Researcher: The target is a polymerase beta nucleotidyltransferase domain-containing protein from Mucilaginibacter, and the binder is a nanobody. Residues are numbered sequentially along each chain.

Target sequence: MQSIAKYQQLMLPVLKKYQIRRASIFGSVAKGYDTAESDVDLLIETEPGFTLFNLLQLEEEMATLLHKRVDLVEFDAIKQSIKEEVLQSAVVIL
Starting binder sequence: DVQLQASGGGSVQAGGSLRLSCVASQNIDDFLSTGWYRQVPGSQRERVALIRYDRTEYAGSVEGRFTISRDNAKNSIYLQMNNLKPEDSAVYYCRAKGADVYWGQGTQVTVSS

Predicted structure:
Amino acid sequence: MQSIAKYQQLMLPVLKKYQIRRASIFGSVAKGYDTAESDVDLLIETEPGFTLFNLLQLEEEMATLLHKRVDLVEFDAIKQSIKEEVLQSAVVIL
Amino acid sequence: DVQLQASGGGSVQAGGSLRLSCVASQNIDDFLSTGWYRQVPGSQRERVALIRYDRTEYAGSVEGRFTISRDNAKNSIYLQMNNLKPEDSAVYYCRAKGADVYWGQGTQVTVSS
């Protein structure tokens, strides 16, 4: 939980810069078993017109900021087969 | 529980080719991404190739020489490695990302000059 608060504090200005409407951390960070080598997994809800180019730019900026790989997943891109598990573990940060 | 079984590593001379395979225990189309990473002793695992959003991404050092592909019917992802260089020597790991991240066992690739 301490790592979630740290990531949230660092990421919020960047998320707002890209006009992200909602964001949640999921995966190992959300479940509390992340390591120094773990990715930061982020579920996002975007405004209409948000492009894949915007997503990749945001990922790169986040990776530079956090010195870790950040995997962004748009809510509408979640495969139905894993959607429930992702949402159950997600911790809202924005 | 997801299991990944990697194979295809071995020793080759520089300029040679290898094909790595990774078989998943579930439908690979269900993952958010699938790909290959590699690690030399003393370094972090580095991304080599990735499929996500039905697009491919490559590390700059392998672009044009390596090709990632998948076969959903066989629940498999592949890495075709051509024009191998000694710098490509590493343990290669397949990785699948769903709600969690899953790693296969490493498979050693050794490229001699």
């Amino acid at each position: 939980m301490q790592s979630i608060a740290k990531y949230q504090q660092l990421m919020l200005p960047v998320l707002k810069k890209y006009q992200i409407r909602r964001a949640s951390i999921f995966g190992s960070v959300a479940k509390g078993y992340d390591t120094a080598e773990s990715d930061v997994d982020l579920l996002i809800e975007t405004e209409p017109g948000f492009t894949l180019f915007n997503l990749l730019q945001l990922e790169e900026e986040m990776a530079t900021l956090l010195h870790k790989r950040v995997d962004l997943v748009e809510f509408d891109a979640i495969k139905q087969s894993i959607k429930e598990e992702v949402l159950q573990s997600a911790v809202v940060i924005l | 529980d997801v299991q990944l079984q990697a194979s295809g590593g071995g020793s080759v001379q520089a300029g040679g080719s290898l094909r790595l395979s990774c078989v998943a225990s579930q439908n690979i189309d269900d993952f958010l991404s699938t790909g290959w990473y590699r690690q030399v002793p003393g370094s972090q695992r580095e991304r080599v190739a990735l499929i996500r959003y039905d697009r491919t991404e490559y590390a700059g050092s392998v672009e044009g020489r390596f090709t990632i592909s998948r076969d959903n019917a066989k629940n498999s992802i592949y890495l075709q490695m051509n024009n191998l260089k000694p710098e490509d020597s590493a343990v290669y790991y397949c990785r699948a990302k769903g709600a969690d991240v899953y790693w296969g066992q490493g498979t050693q690739v050794t490229v001699s000059s």

Modeller: Every structure and binding outcome discussed here comes from computer prediction; none has been measured in a laboratory.

Researcher: How does D54R, in the binder's CDR2 loop, look for binding?

Modeller: Promising: predicted binding improves, and D54R joins the baseline. Asp54 has no lasting contact with the target, and Arg54 only grazes the target's Leu52. The larger shifts are nearby: the binder's Arg52 gains a salt bridge with the target's Asp71, and its Arg55 gains one with Glu59. One likely reason is charge, since the change swaps a negative side chain for a positive one near an acidic stretch of the target.

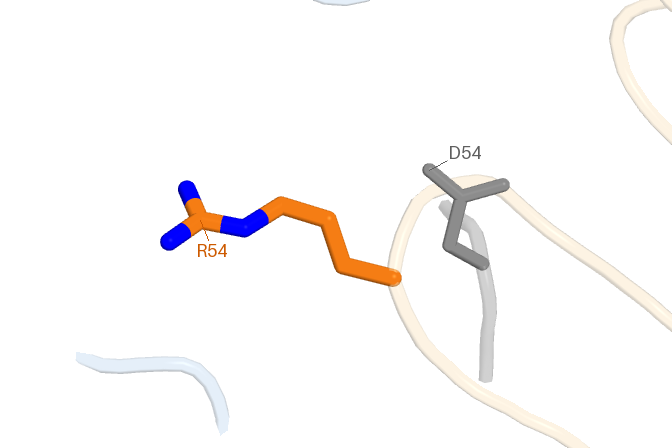
D54R in close-up, with the old side chain in gray and the new one in orange; no target residue, which would be blue, is close enough to be drawn. Here and below, any dashes link polar atoms that lie close in one sampled model; some don't hold up in repeat predictions, and the text doesn't count them.

Researcher: Is D30L + L32Y, both in CDR1, an upgrade over the baseline for binding?

Modeller: No, it's a predicted sideways move, so the baseline stays. Asp30 lightly touches the target's Lys79, Ser81 and Ile82; Leu30 keeps only the last two. Leu32 sits against Phe26, Val73 and Ile82, while Tyr32 keeps Phe26 and Val73 but trades Ile82 for Ile78. The binder's Asp29 also settles against Lys79. Small losses and gains may simply cancel.

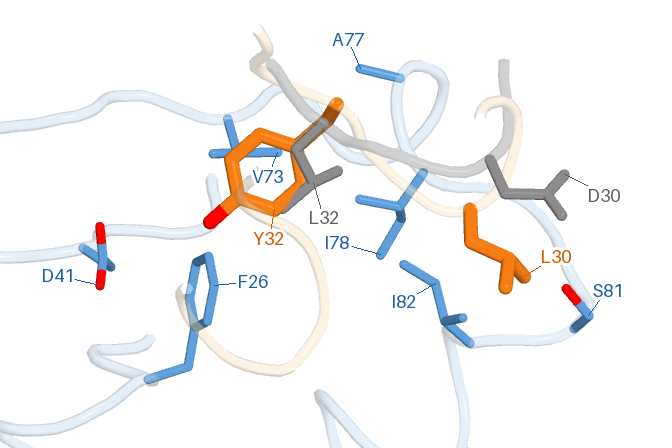
D30L + L32Y in close-up, with the target's Phe26, Asp41, Val73, Ala77, Ile78, Ser81 and Ile82.

Researcher: Classify the effect of D29P + D30G on interface affinity: enhancing, neutral or detrimental?

Modeller: Detrimental, and strongly so by prediction; neither change is kept. In the baseline, Asp29 brushes the target's Lys79, and Asp30 brushes Lys79, Ser81 and Ile82. The model cannot place Pro29 or Gly30 with any certainty. Proline stiffens a backbone and glycine loosens it, so a disturbed CDR1 is a plausible cause, though the pair cannot be separated.

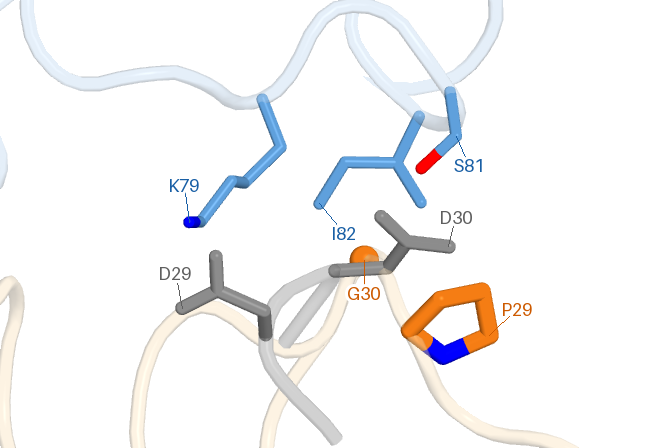
D29P + D30G in close-up, with the target's Lys79, Ser81 and Ile82.

Researcher: Claim: the K97Y variant, changed in CDR3, is a better binder than the baseline. Agree or disagree?

Modeller: Disagree; it is predicted to bind far worse, and Lys97 stays. Lys97 forms salt bridges with three target acids, Asp39, Asp41 and Asp71, whereas Tyr97 has no reliable position. This is a single change, so the loss belongs to it. Tyrosine carries no positive charge to offer that acidic cluster, which probably explains the drop.

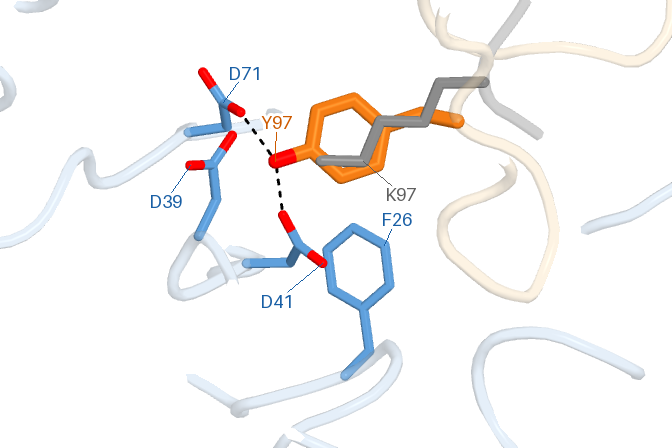
K97Y in close-up, with the target's Phe26, Asp39, Asp41 and Asp71.

Researcher: Does binding to the target get worse or better with D30R + K97R?

Modeller: Worse, most likely, so the baseline is unchanged. Asp30's light contacts with the target's Lys79, Ser81 and Ile82 and Lys97's salt bridges with Asp39, Asp41 and Asp71 are both replaced by arginines the model places without confidence. Arg30 would bring positive charge towards Lys79, a likely handicap. Arg97 keeps the charge but is bulkier than lysine. Which change costs more is unknown.

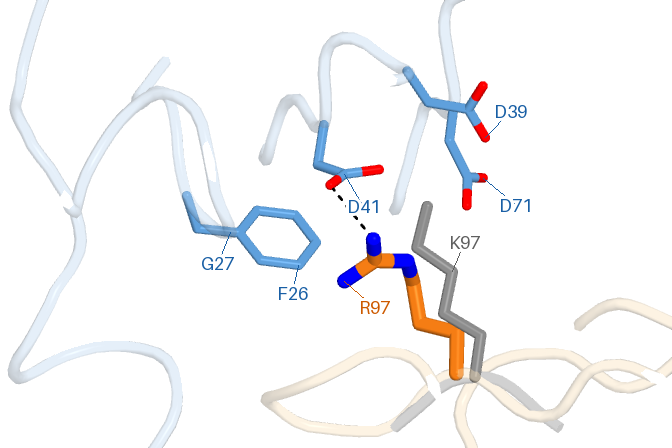
K97R, from the D30R + K97R variant, in close-up with the target's Phe26, Gly27, Asp39, Asp41 and Asp71.

Researcher: How does R54I look for binding?

Modeller: Poor; predicted binding deteriorates, and Arg54 is retained. Arg54 makes only slight contact with the target's Leu52, and Ile54 has no well-defined position at all. Since nothing else changes, the model evidently favors arginine over isoleucine here. The direct contact is too small to explain that, but losing a positive charge near the target's acids may matter.

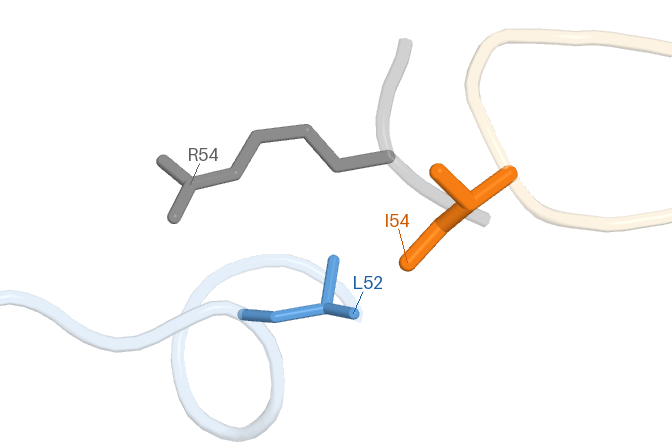
R54I in close-up, with the target's Leu52.

Researcher: Is Y53I + R55Y, two changes in CDR2, an upgrade over the baseline for binding?

Modeller: Yes, it's a predicted upgrade, and both changes are carried forward. Tyr53 rests on the target's Ala77, while Ile53 rests on Ile78. Arg55 leans on Leu56 and forms a salt bridge with Glu59; Tyr55 keeps Leu56 and swaps the salt bridge for a hydrogen bond to Glu59. Around them, the binder's Arg54 now lies against Glu74, and its Glu57 no longer crowds the like-charged Glu59. Greasy Ile53 suits greasy Ile78, but the credit can't be divided between the two changes.

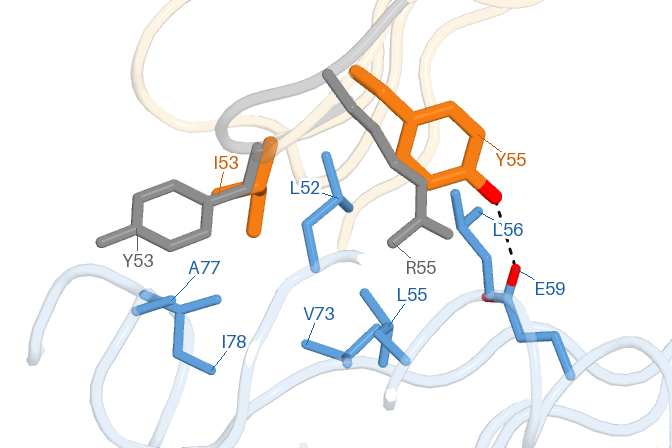
Y53I + R55Y in close-up, with the target's Leu52, Leu55, Leu56, Glu59, Val73, Ala77 and Ile78.

Researcher: Classify the effect of D30N + L50R + Y55R on interface affinity: enhancing, neutral or detrimental?

Modeller: Detrimental, by prediction, so none of the three is kept. Asp30's salt bridge with the target's Lys79 becomes a hydrogen bond from Asn30. Leu50 only skims Arg69, while Arg50 gains a salt bridge with Asp71. Arg55 keeps Leu56 and exchanges Tyr55's hydrogen bond to Glu59 for a salt bridge. Elsewhere, the binder's Gln44 and Arg47 lose their contacts with Glu37 and Arg69, and Glu57 again sits near Glu59. New salt bridges evidently don't guarantee a gain, and the three effects can't be told apart.

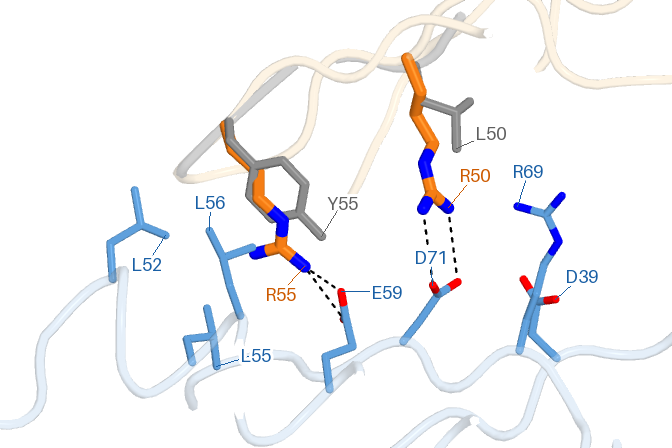
L50R and Y55R, from the D30N + L50R + Y55R variant, in close-up with the target's Asp39, Leu52, Leu55, Leu56, Glu59, Arg69 and Asp71.

Researcher: Claim: L32Y, now on its own, gives a better binder than the baseline. Agree or disagree?

Modeller: Disagree; it's predicted to be about equal, and Leu32 remains. Leu32 touches the target's Phe26, Val73, Ile78 and Ile82, and Tyr32 keeps only the first two. In partial exchange, the binder's Arg95 gains a salt bridge with Asp39 and Ile53 reaches Ala77, though Ala99 loses Val86. Tyrosine's aromatic ring can still sit against greasy neighbors, which may limit the cost.

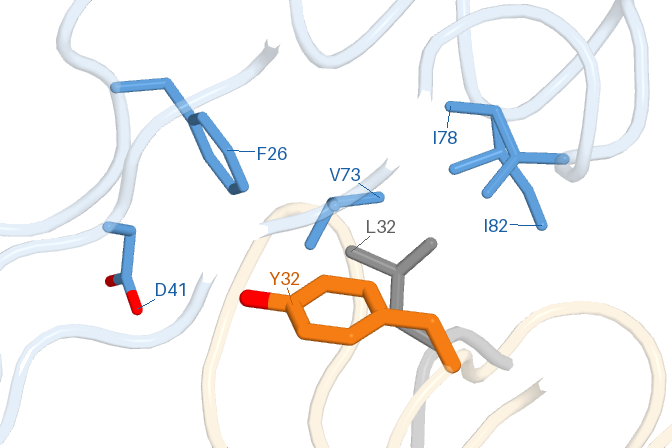
L32Y in close-up, with the target's Phe26, Asp41, Val73, Ile78 and Ile82.

Researcher: Does binding to the target get worse or better with L32P + L50F?

Modeller: Worse, most likely, and the baseline stands. Pro32 keeps the target's Val73 and Ile82 but gives up Leu32's contacts with Phe26 and Ile78. Phe50 loses even Leu50's faint touch on Arg69. Asp30 now leans on Lys79, Arg52 on Asp71 and Ile53 on Ala77, without rescuing the prediction. Proline's smaller reach and rigid backbone could be to blame, but Phe50 may contribute.

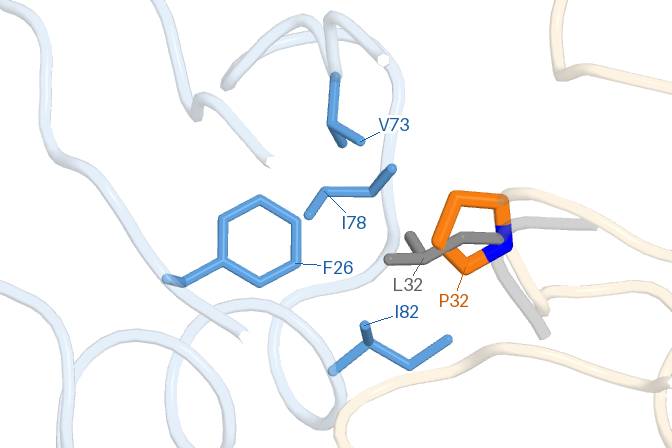
L32P, from the L32P + L50F variant, in close-up with the target's Phe26, Val73, Ile78 and Ile82.

Researcher: How does D30Y + R52E + E57D look for binding?

Modeller: Poor; predicted binding deteriorates, and all three changes are dropped. The binder also docks differently, so contacts don't compare one for one. Asp30's salt bridge with the target's Lys79 gives way to Tyr30 grazing Leu52. Arg52 has salt bridges with Glu59 and Asp71 and a hydrogen bond to Leu72's backbone; Glu52 merely skims Leu72 and Ala77. Glu57's salt bridge with Arg69 is replaced by Asp57 touching Lys79 and Gln80. Reversing the charge at 52, facing two acids, is a likely problem, though not an isolated one.

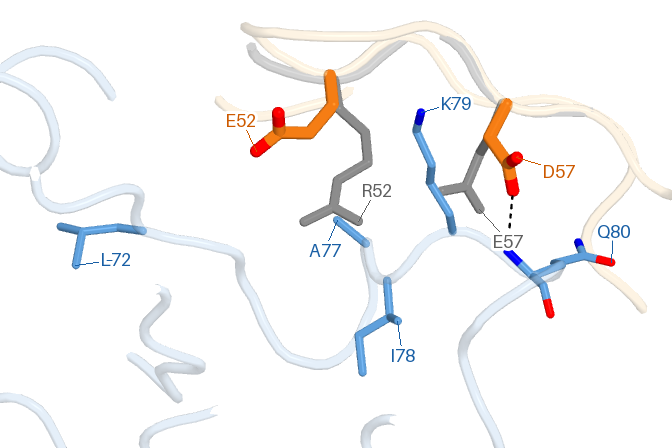
R52E and E57D, from the D30Y + R52E + E57D variant, in close-up with the target's Leu72, Ala77, Ile78, Lys79 and Gln80.

Researcher: Is R52K + G98R, pairing CDR2 with CDR3, an upgrade over the baseline for binding?

Modeller: Yes, it's a predicted upgrade, and both changes enter the baseline. Lys52 keeps the salt bridge with the target's Asp71 but loses those to Glu59 and Leu72's backbone, and it still sits near like-charged Arg69. Gly98 barely meets Phe26, whereas Arg98 lies along Ile82 and forms a salt bridge with Glu85. A long positive chain beside Glu85 makes chemical sense, but the pair is untested separately.

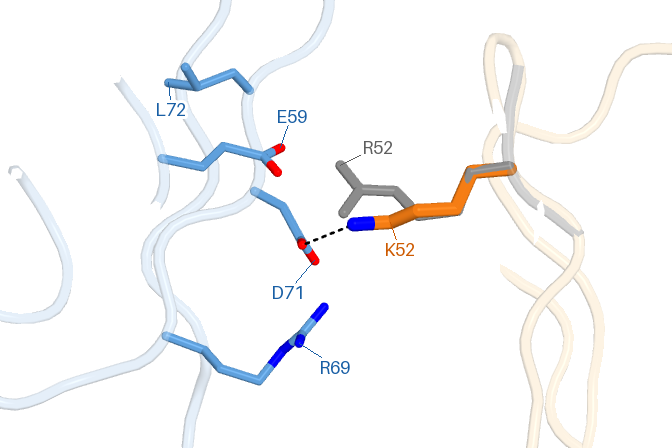
R52K, from the R52K + G98R variant, in close-up with the target's Glu59, Arg69, Asp71 and Leu72.

Researcher: Classify the effect of Y55R + Y58L + R98G on interface affinity: enhancing, neutral or detrimental?

Modeller: Detrimental, by prediction; the baseline holds. Tyr55 touches the target's Leu52 and Leu56 and hydrogen-bonds to Glu59, while Arg55 keeps Leu56 and forms a salt bridge with Glu59. Position 58 has no lasting target contact before or after. Gly98 gives up Arg98's hold on Ile82 and Glu85, probably a real cost because glycine has no side chain to reach them. The variant doesn't isolate that effect.

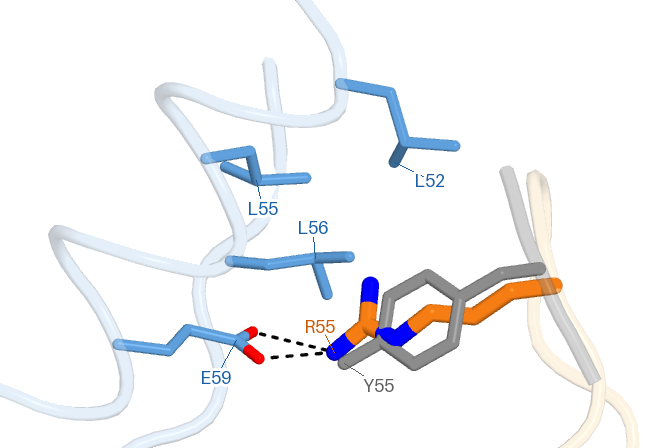
Y55R, from the Y55R + Y58L + R98G variant, in close-up with the target's Leu52, Leu55, Leu56 and Glu59.

Researcher: Claim: L50Y + A99L makes a better binder than the baseline. Agree or disagree?

Modeller: Disagree; it is predicted to bind worse, so Leu50 and Ala99 stay. Tyr50 loses Leu50's slight touch on the target's Arg69. Leu99 keeps Ala99's contacts with Glu85 and Val86 and even adds Ile82. Meanwhile the binder's Gln44 lets go of Glu37, and Arg54 of Glu74. Extra bulk at either position may disturb the fit, but the contacts don't settle it.

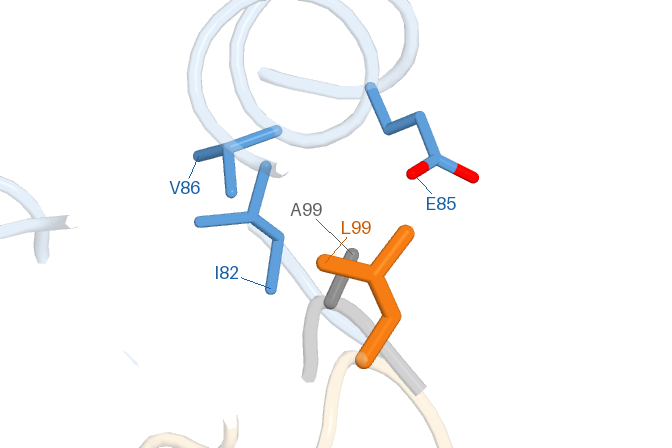
A99L, from the L50Y + A99L variant, in close-up with the target's Ile82, Glu85 and Val86.

Researcher: Does binding to the target get worse or better with D30E?

Modeller: Most likely neither, so Asp30 is kept. Asp30 lies against the target's Lys79 and Ile82, while the longer Glu30 lightly meets Ser81 and Ile82. The negative charge is preserved, which may be why the prediction hardly moves.

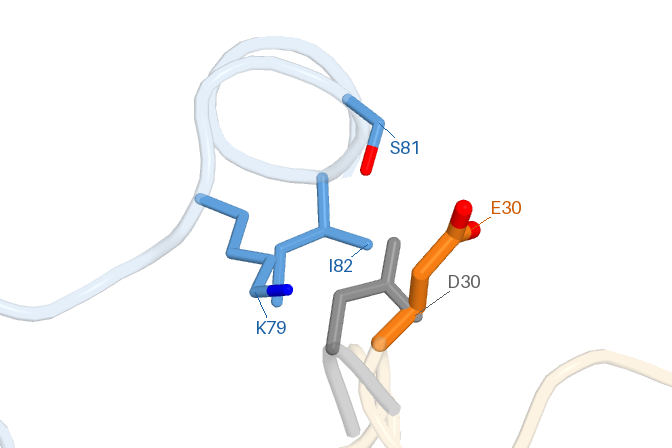
D30E in close-up, with the target's Lys79, Ser81 and Ile82.

Researcher: How does F31W + T34V + R98K look for binding?

Modeller: Promising: predicted binding improves, and all three changes are adopted. Trp31 grazes the target's Ile82 just as Phe31 does, and position 34 has no lasting target contact either way. Lys98 still lies against Ile82 and Glu85, though without Arg98's salt bridge. The contacts don't explain the gain. They show only that a positive chain at 98 remains compatible with Glu85.

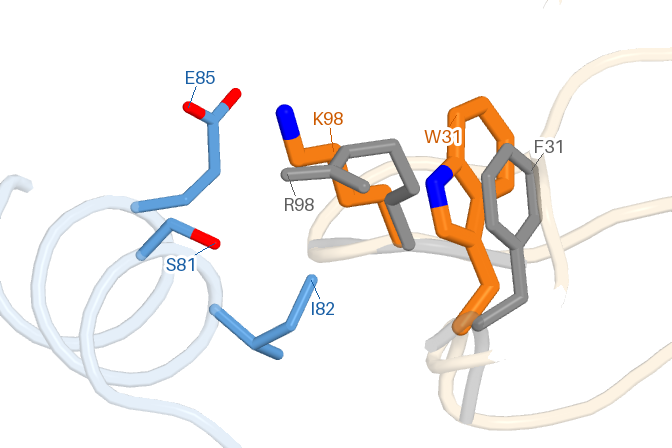
F31W and R98K, from the F31W + T34V + R98K variant, in close-up with the target's Ser81, Ile82 and Glu85.

Researcher: Is L32Y, tried on this newer baseline, an upgrade for binding?

Modeller: No, it's a large predicted downgrade, and Leu32 stays. Tyr32 keeps the target's Phe26 and Val73 but loses Ile82, and the binder's Ile53 loses Ile78. Arg95 and Lys97 each gain a salt bridge with Asp39. These contacts don't account for so big a fall, especially as the same change is neutral on an earlier baseline. The surrounding sequence seems to matter.

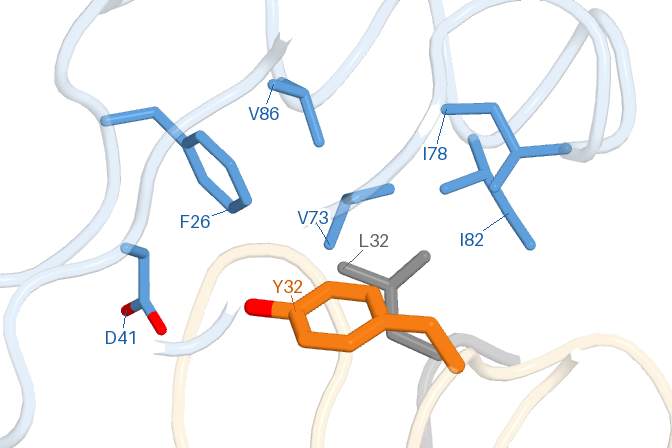
L32Y in close-up on the newer baseline, with the target's Phe26, Asp41, Val73, Ile78, Ile82 and Val86.

Researcher: Which design stands as the best overall?

Modeller: The baseline carrying F31W + T34V + R52K + Y53I + D54R + R55Y + G98K, predicted to bind far better than the start.

Best binder sequence: DVQLQASGGGSVQAGGSLRLSCVASQNIDDWLSVGWYRQVPGSQRERVALIKIRYTEYAGSVEGRFTISRDNAKNSIYLQMNNLKPEDSAVYYCRAKKADVYWGQGTQVTVSS

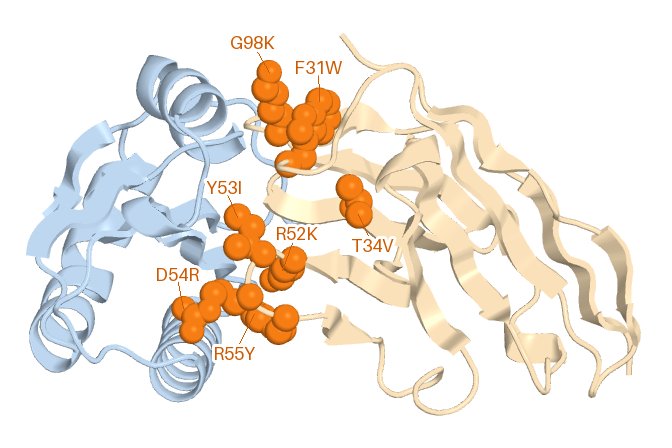
The whole final complex, with the target in pale blue, the binder in pale orange and the side chains that differ from the start as orange spheres.

Researcher: What does this target want from a binder?

Modeller: The predictions favor positive charge facing its acids. Lys97 is the clearest case: it meets Asp41 and Asp71, and tyrosine there is very costly. Arginine at 54 beats both aspartate and isoleucine in single changes. A long positive chain at 98, near Ile82 and Glu85, looks useful, and so does a positive residue at 52 near Asp71, but both rest on combined changes.

Greasy contacts complete the surface. Leu32 suits Phe26, Val73 and Ile82; tyrosine there ranges from neutral to very harmful. Ile53 against Ile78 and Tyr55 against Leu52, Leu56 and Glu59 arrive together as a favorable pair. At position 30, a small acid suits Lys79, and aspartate and glutamate look equivalent.

The predictions advise against proline or glycine in CDR1, negative charge at 52, and casual enlargement at 50 or 99, though those warnings come from combined changes. An added contact alone is no promise of better binding.